User: The target is a DUF1788 domain-containing protein from Thermotogae.

Target sequence: MHLRDNLTLSEKLDMVSDKLSRADSLVSETEGSRVIVLIVAPKEEATAVRELKMRFEGRINLLNFGAKLVETAKSYGMENLEDDFSFLGKSSIGDFSKLLLNGLIESIVESSKANPITAVHRLGILNGFFGLNPLIEGVTGNLANPALFIYPGKRKDHILTFLDGRHTTSVYRALVI

Starting minibinder sequence: LEDILRDNEEFLEELRRLYRLVRRNMRAYRRAKNPSKKQKKLMKVEEQLEKFVTNAIKYQEYVVRELREAVRAQ

In silico complex, binder last:
């Protein structure tokens, strides 16, 4: 499943559109995850999001991971130190990255039940904390409709490299475009 | 393109506000002499959050810089 490394953004978006329209083929090509990973240059990410929103108007729900980070932080009462929050009860409170990851997984799965396409952007925030595979694994078998992960970086074979060329991740069980 | 830049500048400012809040909370917890079990857990959350927000700000600053250059080149 090798794709040319020098495709234009427009060509990549055409491929995404095609793959999202072929749900049965996508299951087999992603080994069941139904996830497409769209590689964009970081400066192209905002344009890609705008283009996807226009192309799929009415059928796509865009989830902003940066907004999820802010939302998760606020749920810990970051604006008010005076009260303990009930969600910080007796379990699992000390691992913010796990809370954030699980919250994002839940949001994607719920969005996929109501929307033919769920897209996630601003994944550059992950920048070496956790790779895409935990996210892909968390949604595999649970998506009602396909998901698109917009990743700012470069691709070499099955390895994605973030901006600085030093943070890499391997992606399995997803179609990388 | 200018609307895209504006949206991204607004998000960078939101991240910076969050960073300031995290730093304020961390200072408050560090001043506590006998922190409760809940206060210790909250401090650990703030430390993890600081790392995420710092990284998010670095990334968003790069995006805004690139968008500003693109707007100037029009």
């Amino acid at each position: 499943m090798h794709l040319r490394d020098n495709l234009t953004l427009s060509e990549k978006l055409d491929m995404v559109s095609d793959k999202l329209s072929r749900a049965d083929s996508l299951v087999s090509e992603t080994e069941g995850s139904r996830v497409i990973v769209l590689i964009v240059a970081p400066k192209e990410e905002a344009t890609a999001v705008r283009e996807l929103k226009m192309r799929f108007e009415g059928r796509i729900n865009l989830l902003n991971f940066g907004a999820k980070l802010v939302e998760t932080a606020k749920s810990y009462g970051m604006e008010n130190l005076e009260d303990d929050f009930s969600f910080l009860g007796k379990s699992s409170i000390g691992d913010f990255s796990k809370l954030l990851l699980n919250g994002l997984i839940e949001s994607i799965v719920e969005s996929s039940k109501a929307n033919p396409i769920t897209a996630v952007h601003r994944l550059g925030i992950l920048n070496g904390f956790f790779g895409l595979n935990p996210l892909i694994e968390g949604v595999t078998g649970n998506l009602a409709n396909p998901a698109l992960f917009i990743y700012p970086g470069k691709r070499k074979d099955h390895i994605l490299t973030f901006l600085d060329g030093r943070h890499t991740t391997s992606v399995y069980r997803a179609l990388v475009i | 393109l200018e609307d895209i830049l504006r949206d991204n500048e607004e998000f960078l400012e939101e991240l910076r506000r969050l960073y300031r809040l995290v730093r304020r909370n961390m200072r408050a917890y560090r001043r506590a002499k006998n922190p409760s079990k809940k206060q210790k857990k909250l401090m650990k959350v703030e430390e993890q959050l600081e790392k995420f927000v710092t990284n998010a700000i670095k990334y968003q600053e790069y995006v805004v810089r690139e968008l500003r250059e693109a707007v100037r080149a029009q």

Advisor: All structures and binding outcomes discussed here are computed predictions, not measurements.

User: What does the binder swap Leu42→Tyr do in the first round?

Advisor: It is about level with the start by the score and is not kept. Leu42, on the binder's second helix, has no stable partner, whereas tyrosine reaches target Ile93. Binder Val45 loses its contact with that same residue, so the gain and loss may cancel.

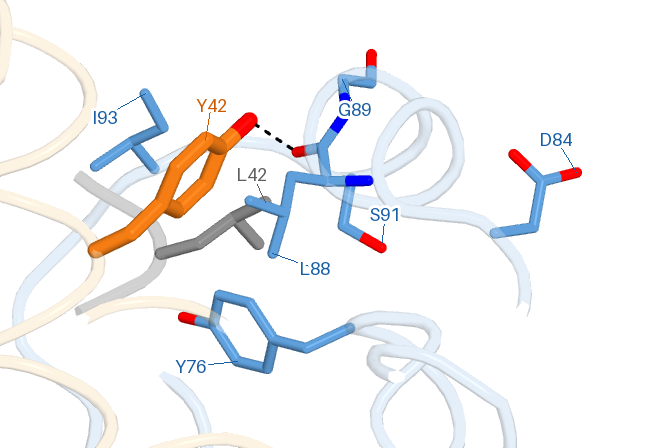
Leu42→Tyr is shown with the old side chain in gray, the new one in orange and target residues, including Tyr76, Leu88 and Ile93, in blue. Dashes in these pictures mark polar contacts in a single prediction; some don't hold up in repeat predictions, and the text doesn't count them.

User: What about Tyr29→Arg with Lys38→Arg?

Advisor: The score is essentially unchanged, so the start remains the best design so far. On the first helix, position 29 trades packing against target Leu81 for a faint touch on Asp84. On the second, Arg38 finds target Leu88. Binder Asn25 also meets target Met78, and binder Gln48 hydrogen-bonds to target Asp95, without a net benefit.

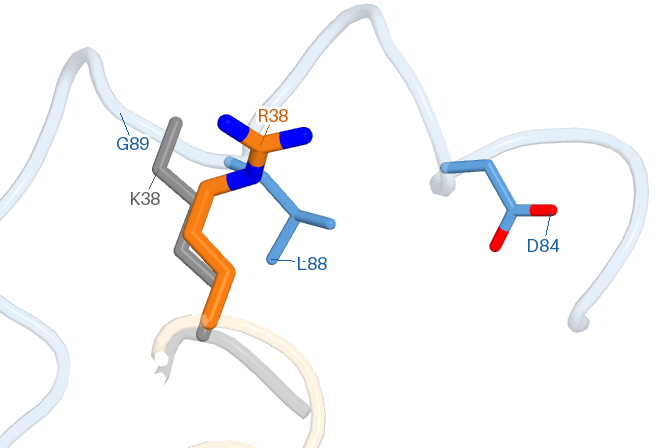
Lys38→Arg is shown with target Asp84, Leu88 and Gly89.

User: And if Lys38→Arg comes with Ile4→Gln?

Advisor: This pair roughly ties with the start and is set aside. Ile4, early in the first helix, rests against target Arg50, while glutamine lies against target Ala46 and hydrogen-bonds to Thr47. That may be an even exchange, and Arg38 only grazes target Asp84.

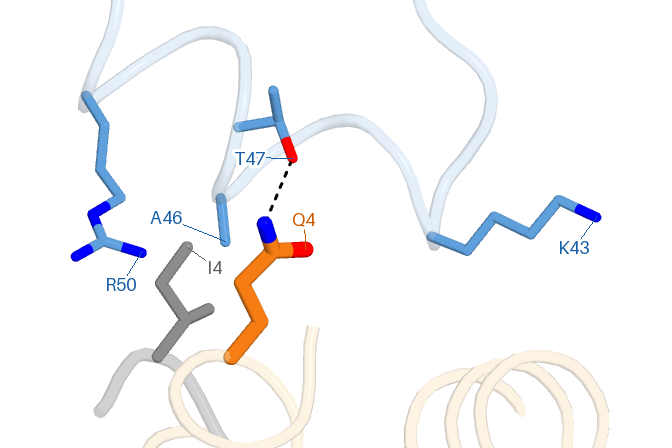
Ile4→Gln is shown with target Lys43, Ala46, Thr47 and Arg50.

User: How does Tyr29→Val fare alone?

Advisor: It makes no real difference by the score, and the start stays. The shorter valine gives up tyrosine's contact with target Leu81. Binder Leu42 meanwhile picks up target Phe85, so one nonpolar contact may compensate for another.

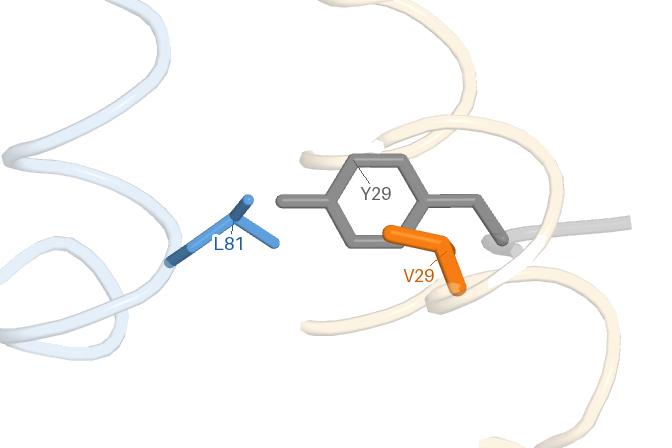
Tyr29→Val is shown with target Leu81.

User: What comes of Gln39→Leu, Leu49→Ile and Glu66→Leu together?

Advisor: The variant is superior by the score and becomes the best design so far, carrying all three second-helix swaps forward. The contacts do not explain why. Position 39 still lacks a steady partner, 49 still sits against target Ala73 and Phe96, and 66 still meets target Lys43, while binder Val45 loses target Ile93. No single swap can take the credit.

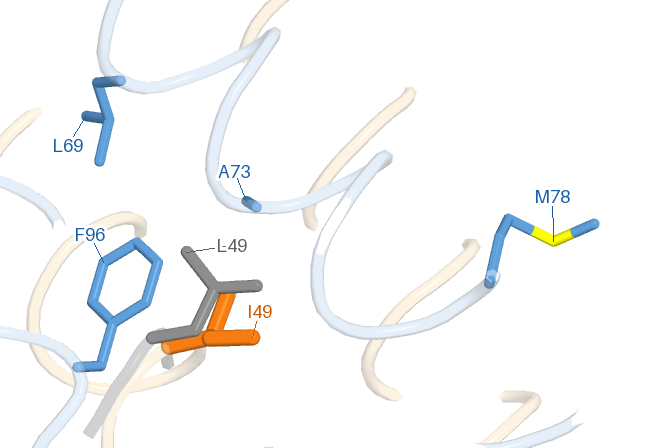
Leu49→Ile is shown with target Leu69, Ala73, Met78 and Phe96.

User: On that design, what do Lys38→Tyr and Ala56→Leu do?

Advisor: They leave it far inferior by the score and are dropped. Beforehand, Lys38 only brushes target Asp84 and Ile93, while Ala56, on the second helix, fits against target Ile125. Afterward, the binder cannot be placed reliably. Leucine may be too bulky for the space alanine fills, though the tyrosine could also contribute.

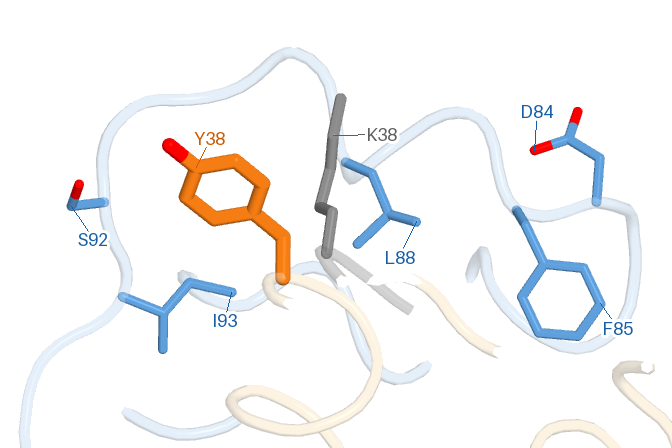
Lys38→Tyr is shown with target Asp84, Phe85, Leu88, Ser92 and Ile93.

User: What happens with Gln48→Ala?

Advisor: By the score it is far inferior, so glutamine stays. From the second helix, Gln48 lies against target Asp95 and Phe96 and hydrogen-bonds to the Phe96 backbone. Alanine's methyl group cannot make that bond, and no dependable binding arrangement is predicted. This suggests that glutamine's reach and amide help position the helix.

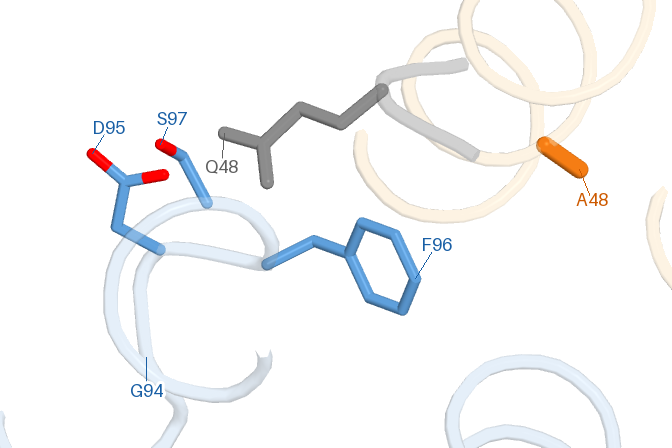
Gln48→Ala is overlaid on the earlier design's pose, with target Gly94, Asp95, Phe96 and Ser97.

User: How about Ile4→Thr with Lys37→Val?

Advisor: This round is far inferior by the score, and neither swap is kept. In the best design so far, Ile4 touches target Ala46, and Lys37 has no regular partner. The variant's placement is too uncertain to read contacts from. Threonine is more polar than isoleucine, and valine suits helices less than lysine does, but the cause remains unclear.

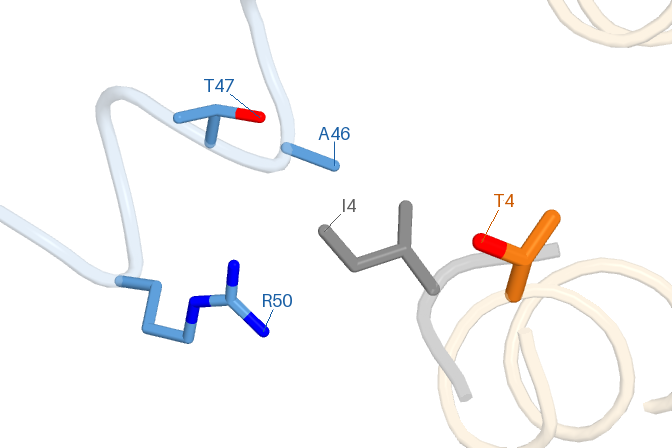
Ile4→Thr is overlaid on the earlier design's pose, with target Ala46, Thr47 and Arg50.

User: What do Ile49→Leu and Phe52→Arg give?

Advisor: They give a design that is inferior by the score and is not adopted. Phe52, midway along the second helix, nestles among target Leu69, Phe96, Ser97, Leu100 and Phe129. Arginine hydrogen-bonds to target Ser97 and the Gly128 backbone, but of those hydrophobic partners it keeps only Phe129. Leu49 retains target Phe96 and exchanges Ala73 for Phe129.

The binder shifts, and its Gln48 and Asn55 lose their bonds to the target backbone. A charge probably suits this oily patch poorly, although the two swaps are not separated here.

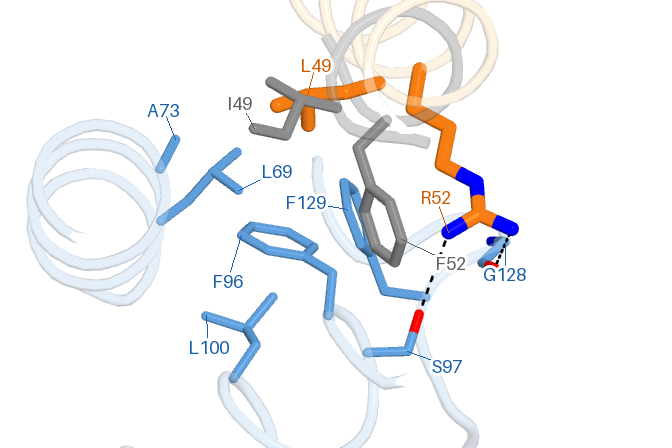
Phe52→Arg and Ile49→Leu are shown with target residues including Ala73, Phe96, Ser97, Gly128 and Phe129.

User: What is the effect of Glu46→Leu?

Advisor: It is far superior by the score and joins the best design so far. Glutamate at this second-helix position makes no lasting contact, whereas leucine settles against target Met78. Binder Leu21 also gains contact with target Glu79. A nonpolar side chain is a natural partner for methionine, and it plausibly helps this target loop lie against both helices.

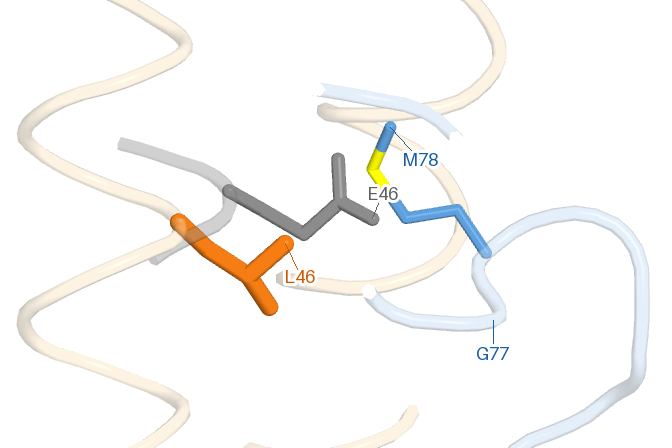
Glu46→Leu is shown with target Gly77 and Met78.

User: Where do Phe11→Glu, Lys38→Met and Phe52→Ser leave that design?

Advisor: The result is far inferior by the score, and all three are discarded. Phe11, on the first helix, rests on target Gly66 and Arg122, while glutamate forms a salt bridge with Arg122. Met38 reaches target Ile93. Ser52 keeps target Phe96 and Phe129 but loses Leu69, Ser97, Leu100 and Phe130, and binder Asn55 slips off Phe129. Underfilling the hydrophobic patch is a likely cost, though the other swaps may share the blame.

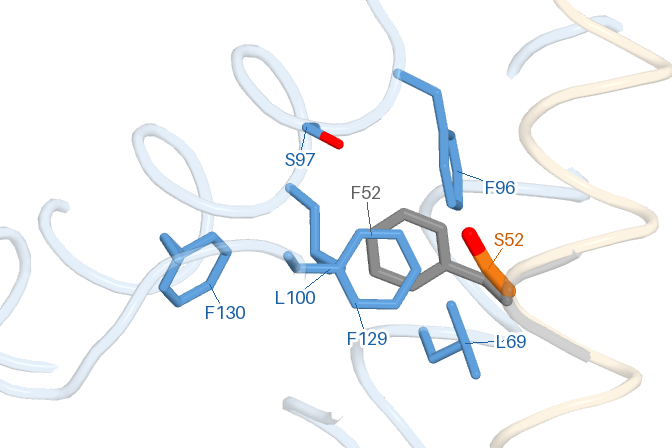
Phe52→Ser is shown with target Leu69, Phe96, Ser97, Leu100, Phe129 and Phe130.

User: And Leu15→Ser?

Advisor: That swap is far inferior by the score, so leucine remains. Leu15, on the first helix, only skims target Leu69 and Val70, yet with serine the prediction finds no convincing placement. Such light contacts hardly explain the drop. Leucine may instead support the binder's own helices or shield the neighboring interface from water.

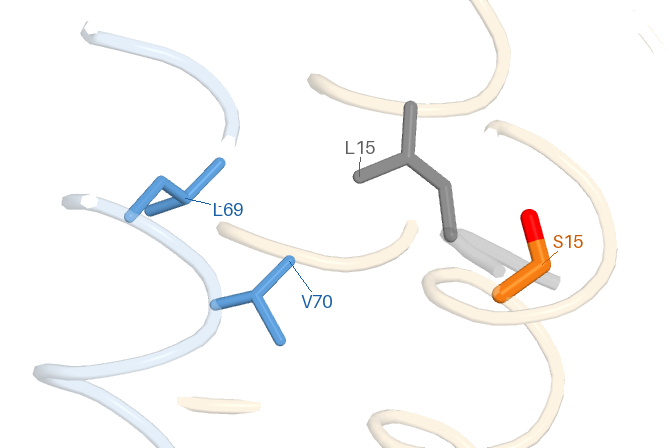
Leu15→Ser is overlaid on the earlier design's pose, with target Leu69 and Val70.

User: How do Asn8→Glu, Lys38→Ile and Phe52→Ile compare?

Advisor: They are about even with the best design so far by the score, and it stays as it is. Glu8 turns a marginal contact with target Arg122 into a salt bridge, and Ile38 makes firmer contact with target Leu88. Ile52 holds target Leu69, Phe96 and Phe129 but loses Ser97, Leu100 and Phe130. A smaller hydrophobic residue seems tolerable here, perhaps with help from the other swaps.

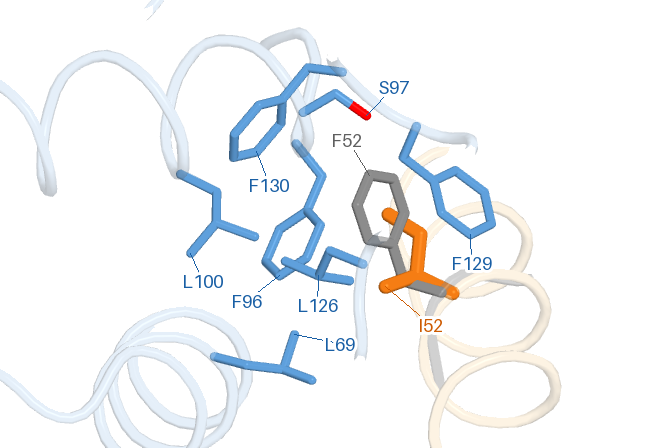
Phe52→Ile is shown with target residues including Leu69, Phe96, Leu100 and Phe129.

User: What about Lys38→Met, Phe52→Val and Ala56→Arg?

Advisor: By the score this combination is far inferior, and it is not carried forward. The binder has no trustworthy predicted position, so its new contacts are unknown. Valine may underfill the patch around target Phe96, and arginine may crowd target Ile125, while the replaced Lys38 has only glancing contacts. Both rounds that enlarge Ala56 fare badly, but neither isolates it.

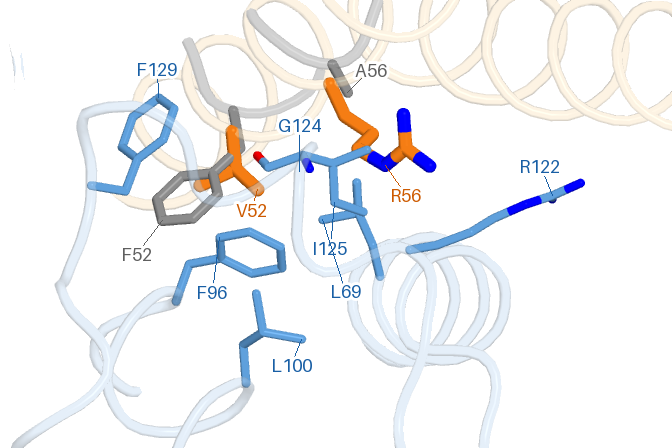
Phe52→Val and Ala56→Arg are overlaid on the earlier design's pose, with target residues including Leu69, Phe96, Ile125 and Phe129.

User: What follows from Tyr29→Ser, Gln48→Arg and Ile49→Phe?

Advisor: The variant is far inferior by the score and is set aside. Ser29 preserves the contact that tyrosine now makes with target Phe85. Arg48 forms a salt bridge with target Asp95 but gives up both the packing and the backbone bond at Phe96. Phe49 keeps target Ala73 and Phe96 and trades Tyr76 for Met78.

Binder Val22 and Asn25 lose target Met78, and binder Leu18 loses target Val70. The larger ring may displace the first helix, and the missing backbone bond echoes Gln48→Ala.

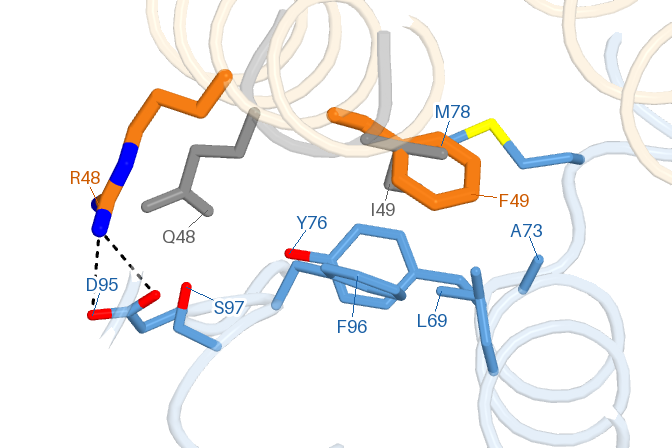
Ile49→Phe and Gln48→Arg are shown with target residues including Ala73, Tyr76, Met78, Asp95 and Phe96.

User: What if Tyr29→Val and Leu42→Tyr come together?

Advisor: The pair is superior by the score, and both enter the best design so far. Where Leu42 only grazes target Tyr76 and Ile93, tyrosine lies against both, along with Phe85, Phe87 and Leu88. Val29 keeps target Phe85 and binder Ala28 joins it, although binder Leu46 loses target Met78.

Each swap alone is neutral in the starting design. The smaller residue at 29 may make room for the ring at 42, or the swaps adopted in between may provide a better setting.

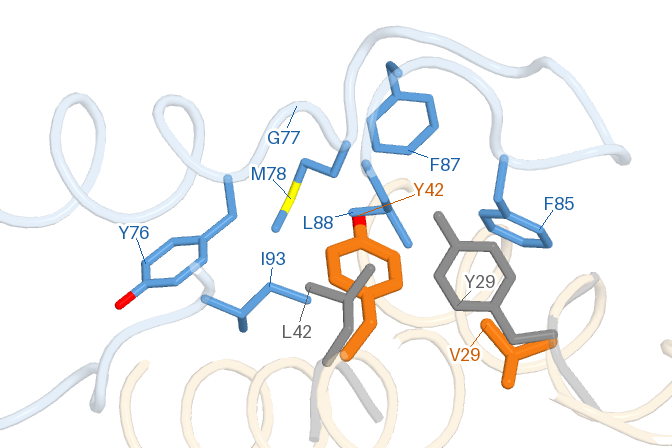
Leu42→Tyr and Tyr29→Val are shown with target residues including Tyr76, Phe85, Phe87, Leu88 and Ile93.

User: How do Phe11→Tyr and Ala28→Gly fare?

Advisor: The score hardly moves, and neither is kept. Tyr11 retains target Gly66 and Arg122 and adds a hydrogen bond to the Gly66 backbone, while Gly28 loses most of alanine's contact with target Phe85. Binder Tyr42 gains a bond to the backbone of target Tyr76, and binder Lys41 stops packing against target Ile93. These changes may offset one another.

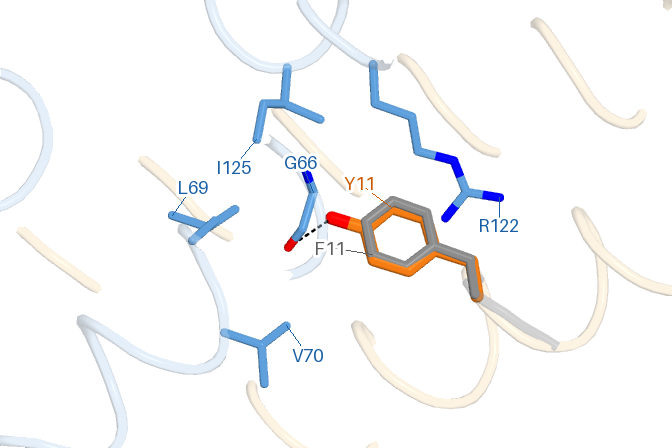
Phe11→Tyr is shown with target Gly66, Leu69, Val70, Arg122 and Ile125.

User: Which design is best overall?

Advisor: It is the one with Tyr29→Val, Gln39→Leu, Leu42→Tyr, Glu46→Leu, Leu49→Ile and Glu66→Leu. It is far superior to the start by the score, and its interface is predicted with confidence.

Final sequence: LEDILRDNEEFLEELRRLYRLVRRNMRAVRRAKNPSKKLKKYMKVLEQIEKFVTNAIKYQEYVVRLLREAVRAQ

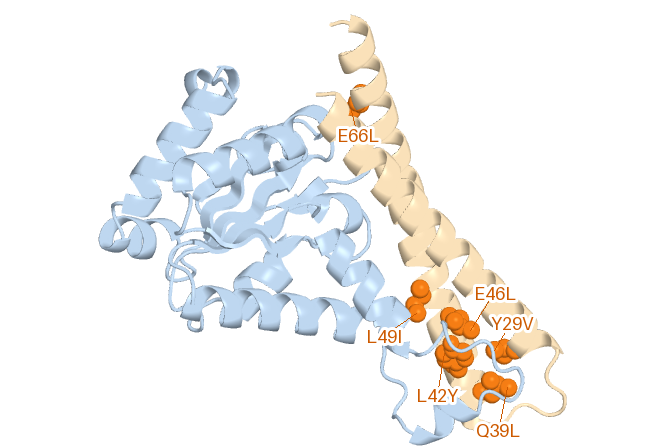
The whole final complex is shown with the target in pale blue, the binder in pale orange and side chains that differ from the start as orange spheres.

User: What does this target want from a binder?

Advisor: The predictions favor a hydrophobic center on the second helix. Binder Phe52 fills the patch around target Leu69, Phe96, Leu100 and Phe129, with binder Ile49 against target Ala73 and Phe96, and a small Ala56 beside target Ile125. Amides flank this center, with binder Gln48 and Asn55 bonding to the target backbone at Phe96 and Asn127, respectively. On the first helix, Phe11 covers target Gly66 and Arg122, and Leu18 covers target Val70 and Ala73.

They also favor leucine over glutamate at binder position 46, the clearest single gain, even though its contact with target Met78 does not persist. In that setting, an aromatic Tyr42 paired with a compact Val29 suits the region around target Tyr76, Phe85 and Ile93.

The predictions argue directly against alanine at binder position 48 and serine at 15. Less directly, from combined swaps, they disfavor charged or small polar residues at 52, bulk at 56, and Arg48 with Phe49. An added salt bridge or hydrogen bond is not expected to strengthen binding when it comes at the cost of the central packing.